# Substitutions in a minibinder against ribosomal protein bS20

The target was the bacterial small ribosomal subunit protein bS20.

Target sequence: MATHKSALKRHRQNLKRRERNRQVKGGIRKGAKRVRMAVEAGDIELAQEWLAITIKRLDKAAEKGVIHKNNAARRKSRLTRLVNQAAAAQAQ

Starting binder sequence: SAESARFISRSLARVIRQAGDHPDPRAMTRMMRELMEVEGVSARTVLGHARRIARERPSVAAEAMVRAAEELVRQA

A model of the two together, with the target as the first chain:
């Protein structure tokens, strides 16, 4: 009977953690999309702004275990490369 | 939210400036649909931003953006 109360607590904690993780992943996804949209519009300053914000979100997500740190590193590298290439092309 | 409003306004204004005298209404519509999806806003919200931009800086491209946004509202 003690394990019954423990199971209910674990269930409630799992539901809260799933919702938190969903919100964190949603914020990363939105940030990445904003970076790509800014690049498409040729607004490198806006793209750099959202790149920095999205990198911070990825770092925090990895720190909290929402995503694996190798996943976060890979996503940061891809987005950074996209913005840097767009910035270089615009400078020419 | 204020964050979304800034991103939408900046994105619309940039596309309008780049289009110059040769707006592509289909490209504008695709961009506005993507903004609606990404930002979780209605076509009417995007139209409001487009109309404000067109009032502040009138142009052929700004008018094209407003017309594309009006069509999106009619389809909603």
């Amino acid at each position: 009977m003690a394990t019954h109360k423990s199971a209910l607590k674990r269930h409630r904690q799992n539901l809260k953690r799933r919702e938190r993780n969903r919100q964190v992943k949603g914020g990363i996804r939105k940030g990445a999309k904003r970076v790509r949209m800014a690049v498409e519009a040729g607004d490198i300053e806006l793209a750099q702004e959202w790149l920095a914000i999205t990198i911070k979100r990825l770092d925090k997500a990895a720190e909290k275990g929402v995503i694996h740190k190798n996943n976060a590193a890979r996503r940061k590298s891809r987005l950074t490369r996209l913005v840097n290439q767009a910035a270089a092309a615009q400078a020419q | 939210s204020a964050e979304s409003a800034r991103f939408i306004s900046r994105s619309l204004a940039r596309v309008i400036r780049q289009a110059g005298d040769h707006p592509d209404p289909r490209a504008m519509t695709r961009m506005m649909r993507e903004l609606m999806e990404v930002e979780g806003v209605s076509a009417r919200t995007v139209l409001g931003h487009a109309r404000r931009i067109a009032r502040e800086r009138p142009s052929v491209a700004a008018e094209a953006m407003v017309r594309a946004a009006e069509e999106l509202v009619r389809q909603a």

All structures here, and the binding outcomes drawn from them, were computed rather than measured.

## 1. M31L

With M31L, in the binder's second helix, predicted binding was essentially unchanged. The methionine only grazed target M37, and leucine did the same. Exchanging one nonpolar side chain for another at so marginal a contact probably altered little. The starting sequence remained the working design.

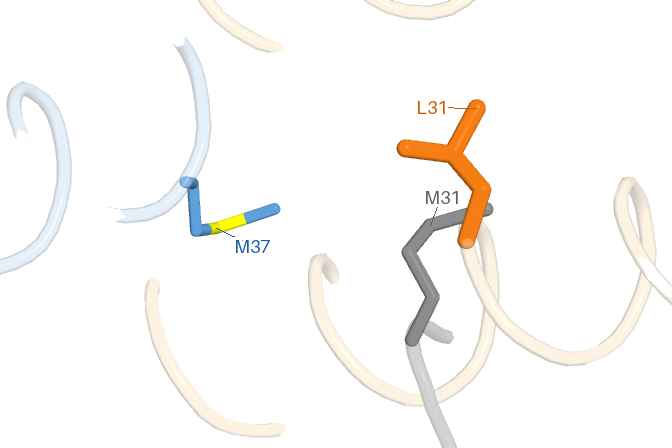
Binder substitution M31L beside target M37, with the old side chain in gray, the new one in orange and the target residue in blue. Dashes in these pictures mark polar contacts in a single prediction; the description keeps to bonds found in a majority of the models.

## 2. R10K + E39Q

R10K + E39Q greatly reduced predicted binding and was not kept. Binder R10, in the first helix, had formed salt bridges with target D43 and E45 and rested against target L46. Binder E39, in the second helix, had paired with target R34. The variant could not be placed reliably on the target, so its contacts were unknown. Lysine lacks arginine's broad guanidinium group and glutamine lacks glutamate's charge, and either loss could have mattered.

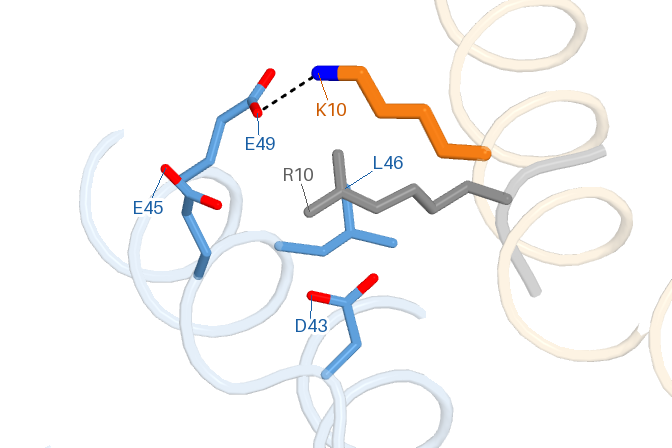
Binder substitution R10K with target D43, E45, L46 and E49.

## 3. F7M + E39D

The F7M + E39D variant was expected to be a much weaker binder, and the working design stood. Binder F7, in the first helix, had nestled among target R34, M37, L46 and W50. No dependable binding arrangement emerged for the variant. Methionine may have filled that space less well than a flat ring, or the shorter aspartate may have struggled to reach target R34.

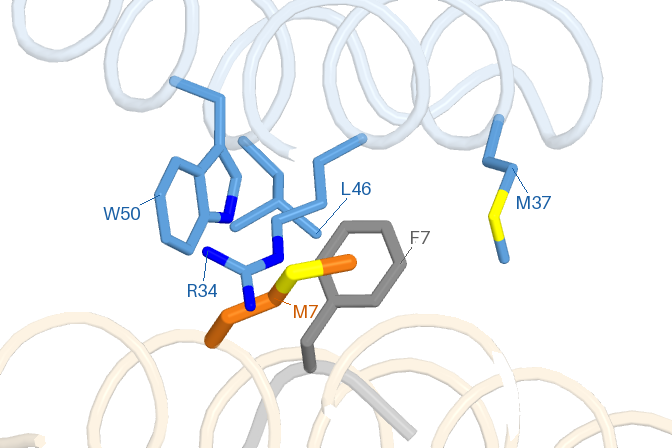
Binder substitution F7M among target R34, M37, L46 and W50.

## 4. F7E

F7E alone sharply reduced predicted binding and was set aside. Again the binder had no trustworthy placement, but this time the loss could be traced to position 7. Glutamate offered a charge where phenylalanine had met the largely nonpolar side chains of target M37, L46 and W50. Any attraction to nearby target R34 apparently could not make up for the missing ring.

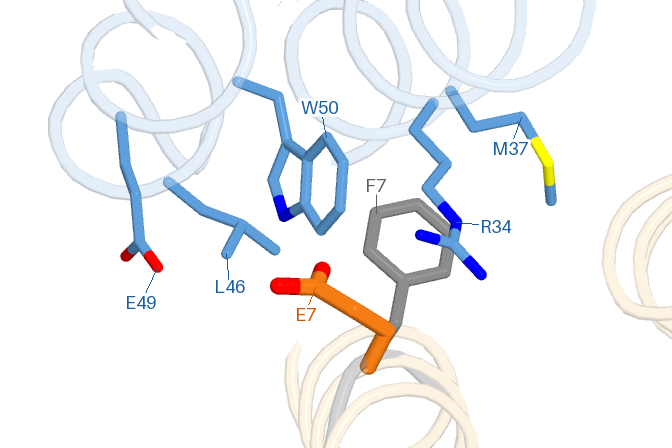
The F7E variant laid onto the earlier design's pose, with target R34, M37, L46, E49 and W50.

## 5. E34T + V38T

Predicted binding was reduced by E34T + V38T, and neither was retained. In the second helix, binder T34 kept the glutamate's contact with target M37 while removing a negative charge close to target E40. Binder T38 lay against target K33 and M37, as valine had. These contacts did not explain the decline, although threonine is more polar than valine and suits a helix less well than glutamate.

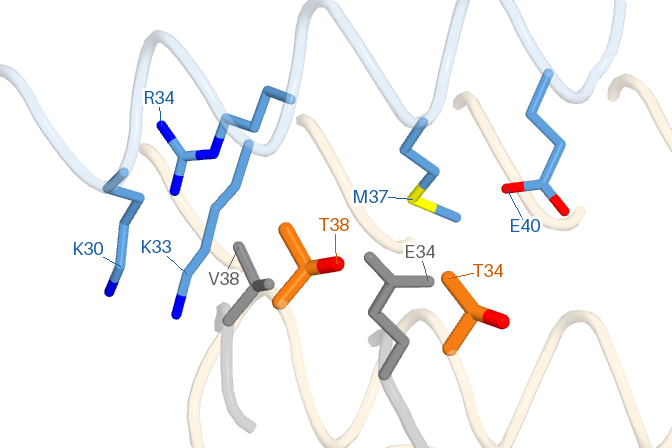
Binder substitutions E34T + V38T with target K30, K33, R34, M37 and E40.

## 6. E3W

E3W, near the start of the first helix, was predicted to hurt binding and was dropped. The glutamate had leaned on target R34 and W50 and formed a salt bridge with that arginine. Tryptophan still met target W50 and reached target I53, but no longer engaged the arginine. The added nonpolar contact seemed a poor trade for the charge pair.

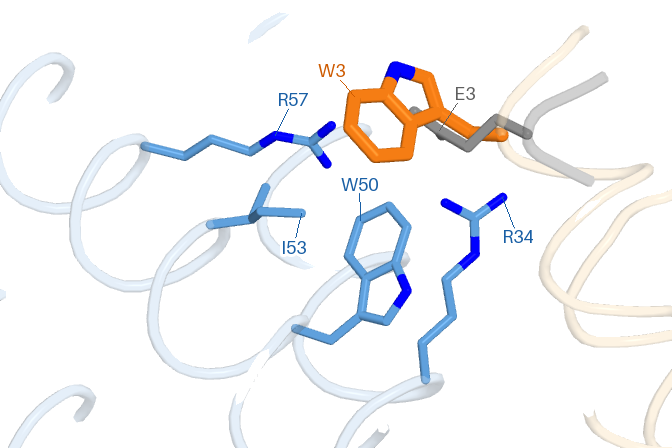
Binder substitution E3W with target R34, W50, I53 and R57.

## 7. R10W

R10W gave what was expected to be a far weaker binder, so arginine stayed. Tryptophan preserved the contact with target L46 but lost the salt bridges to target D43 and E45. This suggested that bulk was not enough at binder position 10, and that a positive charge facing this acidic stretch mattered.

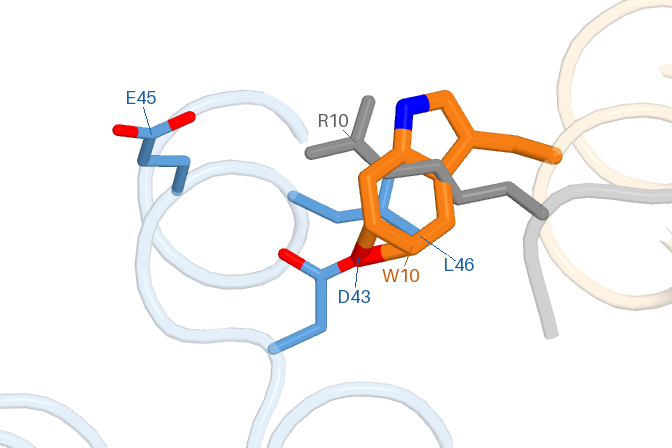
Binder substitution R10W with target D43, E45 and L46.

## 8. L35F

L35F improved predicted binding and became part of the working design. Leucine and phenylalanine both pressed against target M37 from the second helix. The new contacts lay elsewhere, as binder V15 met target A41 and binder M31 met target E40 and A41. The larger ring may have adjusted how the helices sat, bringing other side chains closer to the target.

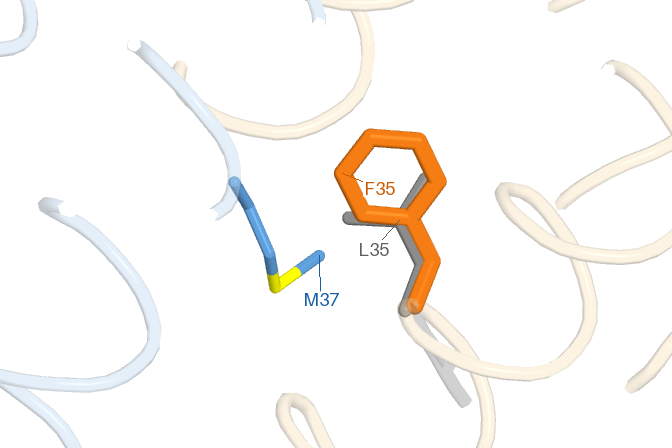
Binder substitution L35F beside target M37.

## 9. E34R

Adding E34R to the L35F design strongly reduced predicted binding, and it was not carried forward. Binder E34 had lain against target M37, close to the like charge of target E40. Arginine formed a salt bridge with that glutamate but gave up the methionine contact. The lost packing may have outweighed the new charge pair, since an exposed salt bridge competes with water and often contributes little.

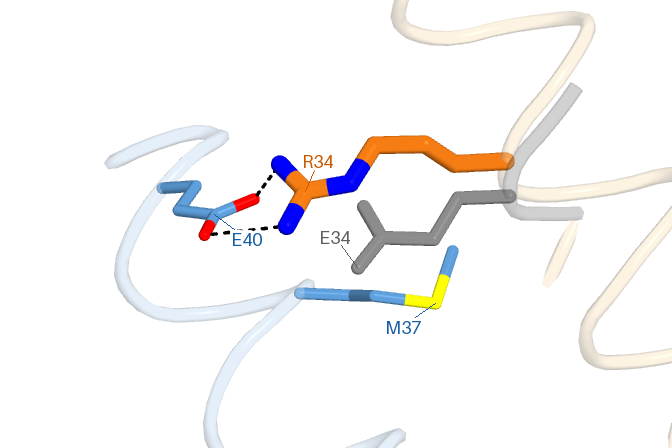
Binder substitution E34R with target M37 and E40.

## 10. F7R + E39D

F7R + E39D was predicted to hurt badly and was discarded. In the working design, binder F7 sat among target R34, M37, L46 and W50, while binder E39 paired with target K30 and R34. The variant's position on the target was too uncertain to read. Arginine would have brought charge into a mostly nonpolar site, and aspartate would have shortened the acid's reach, but their effects could not be separated.

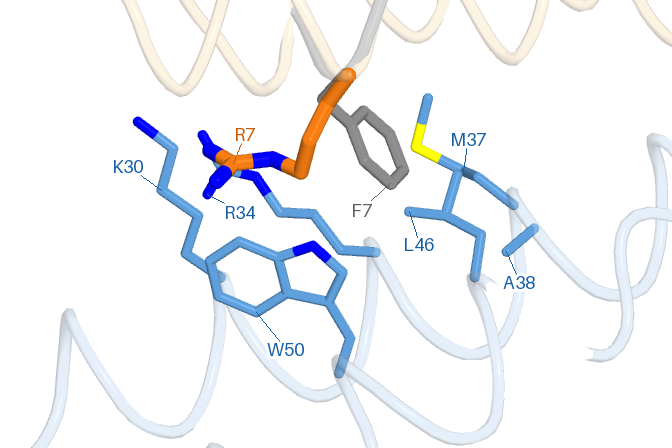
The variant containing F7R laid onto the earlier design's pose, with target K30, R34, M37, A38, L46 and W50.

## 11. S11V

The S11V variant was expected to be a stronger binder and became the working design, with L35F retained. In the first helix, serine had only brushed target A41 and L46. Valine touched these lightly too, along with target M37. Meanwhile, binder R14 lost its packing against target G42, and binder M31 its packing against target E40 and A41. The contacts offered no clear explanation, though a nonpolar side chain plausibly suited these hydrophobic surroundings better than a hydroxyl.

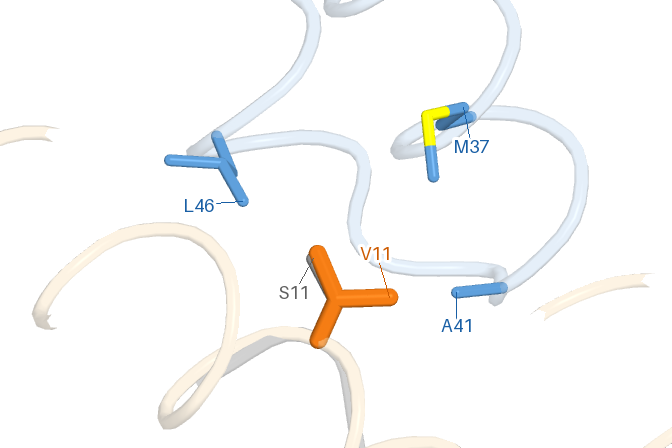
Binder substitution S11V with target M37, A41 and L46.

## 12. F35D

Predicted binding fell steeply with F35D, and phenylalanine was kept. Aspartate still lay against target M37, but binder S4 lost its hydrogen bond to target R34 and binder V15 came away from target A41. Holding a carboxylate against methionine probably cost it favorable interactions with water without supplying a charged partner.

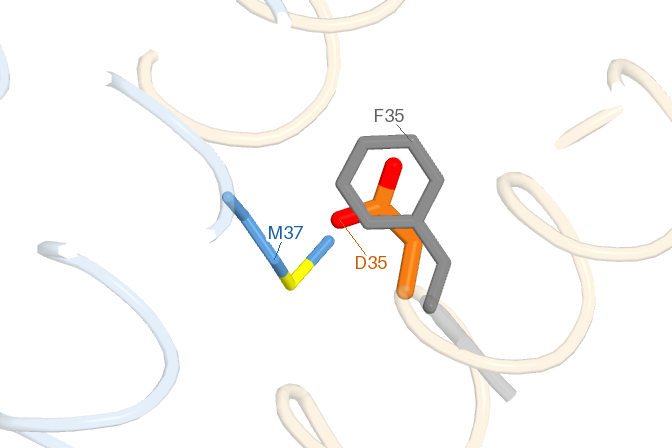
Binder substitution F35D beside target M37.

## 13. E34R + V38T

E34R + V38T left predicted binding about the same and was not adopted. The binder's new arginine formed a salt bridge with target E40 and, unlike in step 9, kept the contact with target M37. Binder T38 met target K33 and M37, where valine in this design met only K33. Preserved packing on the methionine might explain the milder result. However, both V11 and T38 distinguished this binder from that of step 9, so neither could be credited.

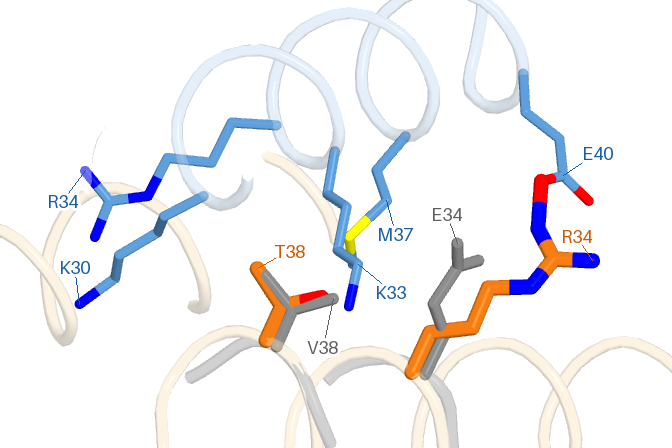
Binder substitutions E34R + V38T with target K30, K33, R34, M37 and E40.

## 14. Q18N

Q18N made no appreciable difference to predicted binding, so glutamine stayed. Binder Q18, in the first helix, had skimmed target A41 and G42, whereas the shorter asparagine formed a hydrogen bond to the backbone of A41. Such a bond at the edge of an interface may merely replace one made with water.

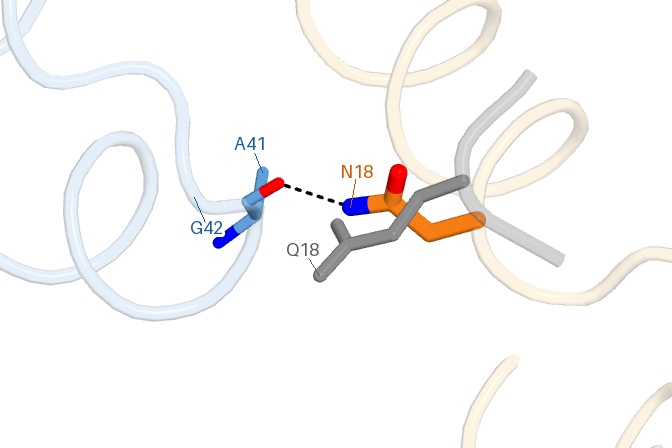
Binder substitution Q18N with target A41 and G42.

## 15. V11L

After V11L, predicted binding was much as before, and the working design kept valine. Leucine turned valine's glancing contacts into closer packing against target M37, A38, D43 and L46, while binder R14 shifted its packing from target A41 to G42. Position 11 appeared to accept either nonpolar side chain, with no evident reward for extra size.

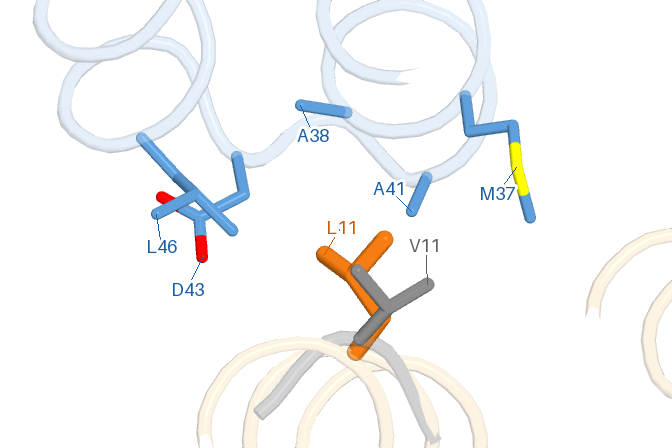
Binder substitution V11L with target M37, A38, A41, D43 and L46.

## 16. R14K

R14K was predicted neither to help nor to hurt noticeably and was not retained. Lysine kept the arginine's contacts from the first helix to target A41 and D43, but lost its hydrogen bond to the backbone of target G42. That bond therefore seemed dispensable.

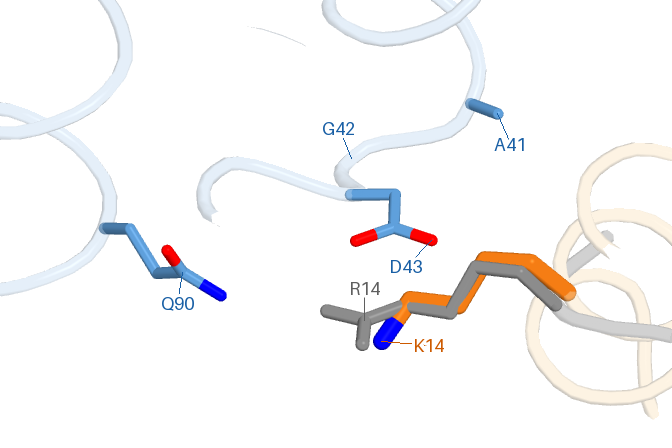
Binder substitution R14K with target A41, G42, D43 and Q90.

## 17. R14G + F35L

With R14G + F35L, predicted binding was improved, and both entered the working design. Glycine only just reached target A41, giving up the arginine's contacts with target G42 and D43. Position 35 returned to its starting leucine and still met target M37. Elsewhere, binder R6 gained a salt bridge with target E49 and binder Q18 gained hydrogen bonds to the backbone of target E40 and G42, while binder S4 lost its bond to target R34.

Removing a long side chain may have let the first helix settle differently. The substitutions came together, though, so neither could be given the credit, and the advantage of phenylalanine in step 8 may have depended on its neighbors.

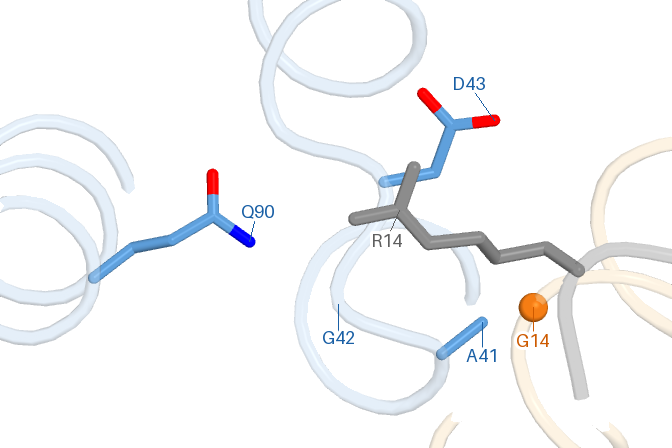
Binder substitution R14G with target A41, G42, D43 and Q90.

## 18. F7Q + E37W

F7Q + E37W produced what was expected to be a much weaker binder and was rejected. Binder F7 had occupied its site among target R34, M37, L46 and W50, and binder E37, in the second helix, had paired with target K33. The variant sat differently on the target. Its Q7 formed a hydrogen bond with target K56, and its W37 lay against target R57 and K60, with a backbone hydrogen bond to the latter. The result fitted the earlier losses of F7, although E37W may have contributed.

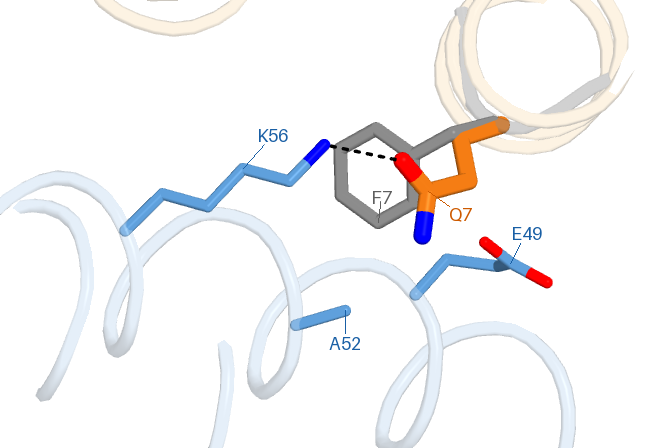
Binder substitution F7Q, with the old binder laid onto the new pose near target E49, A52 and K56.

## 19. Q18N + V66I

Predicted binding was effectively unchanged by Q18N + V66I, and the working design stood. Glutamine had rested on target A41 and bonded to the backbone of target E40 and G42, whereas asparagine bonded to the backbone of E40 and A41. Binder R30 also gained a salt bridge with target E40. Position 66, in the binder's fourth helix, had no consistent target contact with either residue. As in step 14, either amide seemed acceptable at position 18.

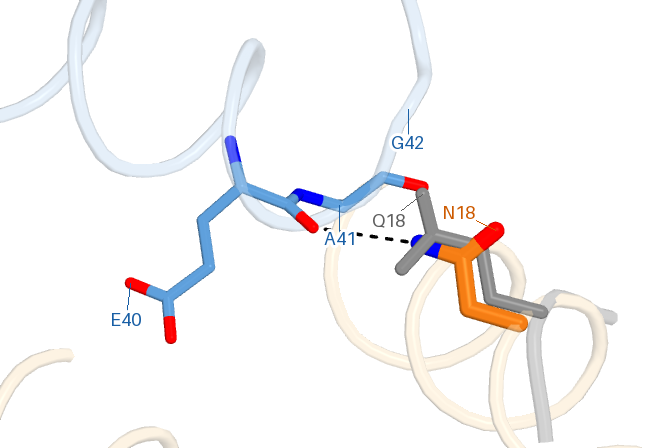
Binder substitution Q18N with target E40, A41 and G42.

## The final design and what the target favors

The best design in the series came from step 17. Because position 35 had reverted to leucine, it differed from the start only by S11V + R14G. It was expected to be a far stronger binder than the starting sequence, and its interface was predicted with confidence.

Final binder sequence: SAESARFISRVLAGVIRQAGDHPDPRAMTRMMRELMEVEGVSARTVLGHARRIARERPSVAAEAMVRAAEELVRQA

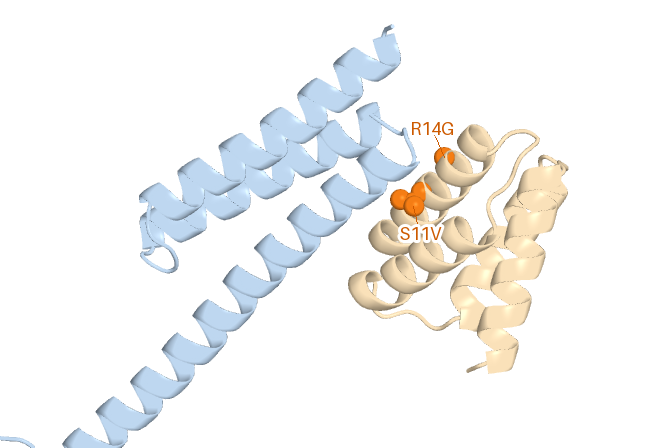
The whole final complex, with the target in pale blue, the binder in pale orange and the side chains that differ from the start as orange spheres.

The predictions favored a nonpolar center over target M37, L46 and W50. Phenylalanine at binder position 7 appeared central, since every variant lacking it fared far worse, although only F7E tested that position alone. Around it, the favored binder residues were valine or leucine at 11 and leucine or phenylalanine at 35. Binder M31, E34 and V38 also covered target M37, and binder V15 met target A41.

Around this center, the predictions favored complementary charges. Binder R10 and R6 paired with target D43 and E49, respectively, while binder E3, E37 and E39 faced the basic patch of target K30, K33 and R34. Either glutamine or asparagine at binder position 18 could reach the target backbone near A41. Position 14 needed no long side chain, at least alongside V11 and L35.

The predictions argued against placing a charge at binder position 7 or an acid at 35, and against trading the salt bridges of binder E3 or R10 for tryptophan's bulk. They also gave little reason to add a salt bridge or hydrogen bond for its own sake, especially at the cost of packing against target M37.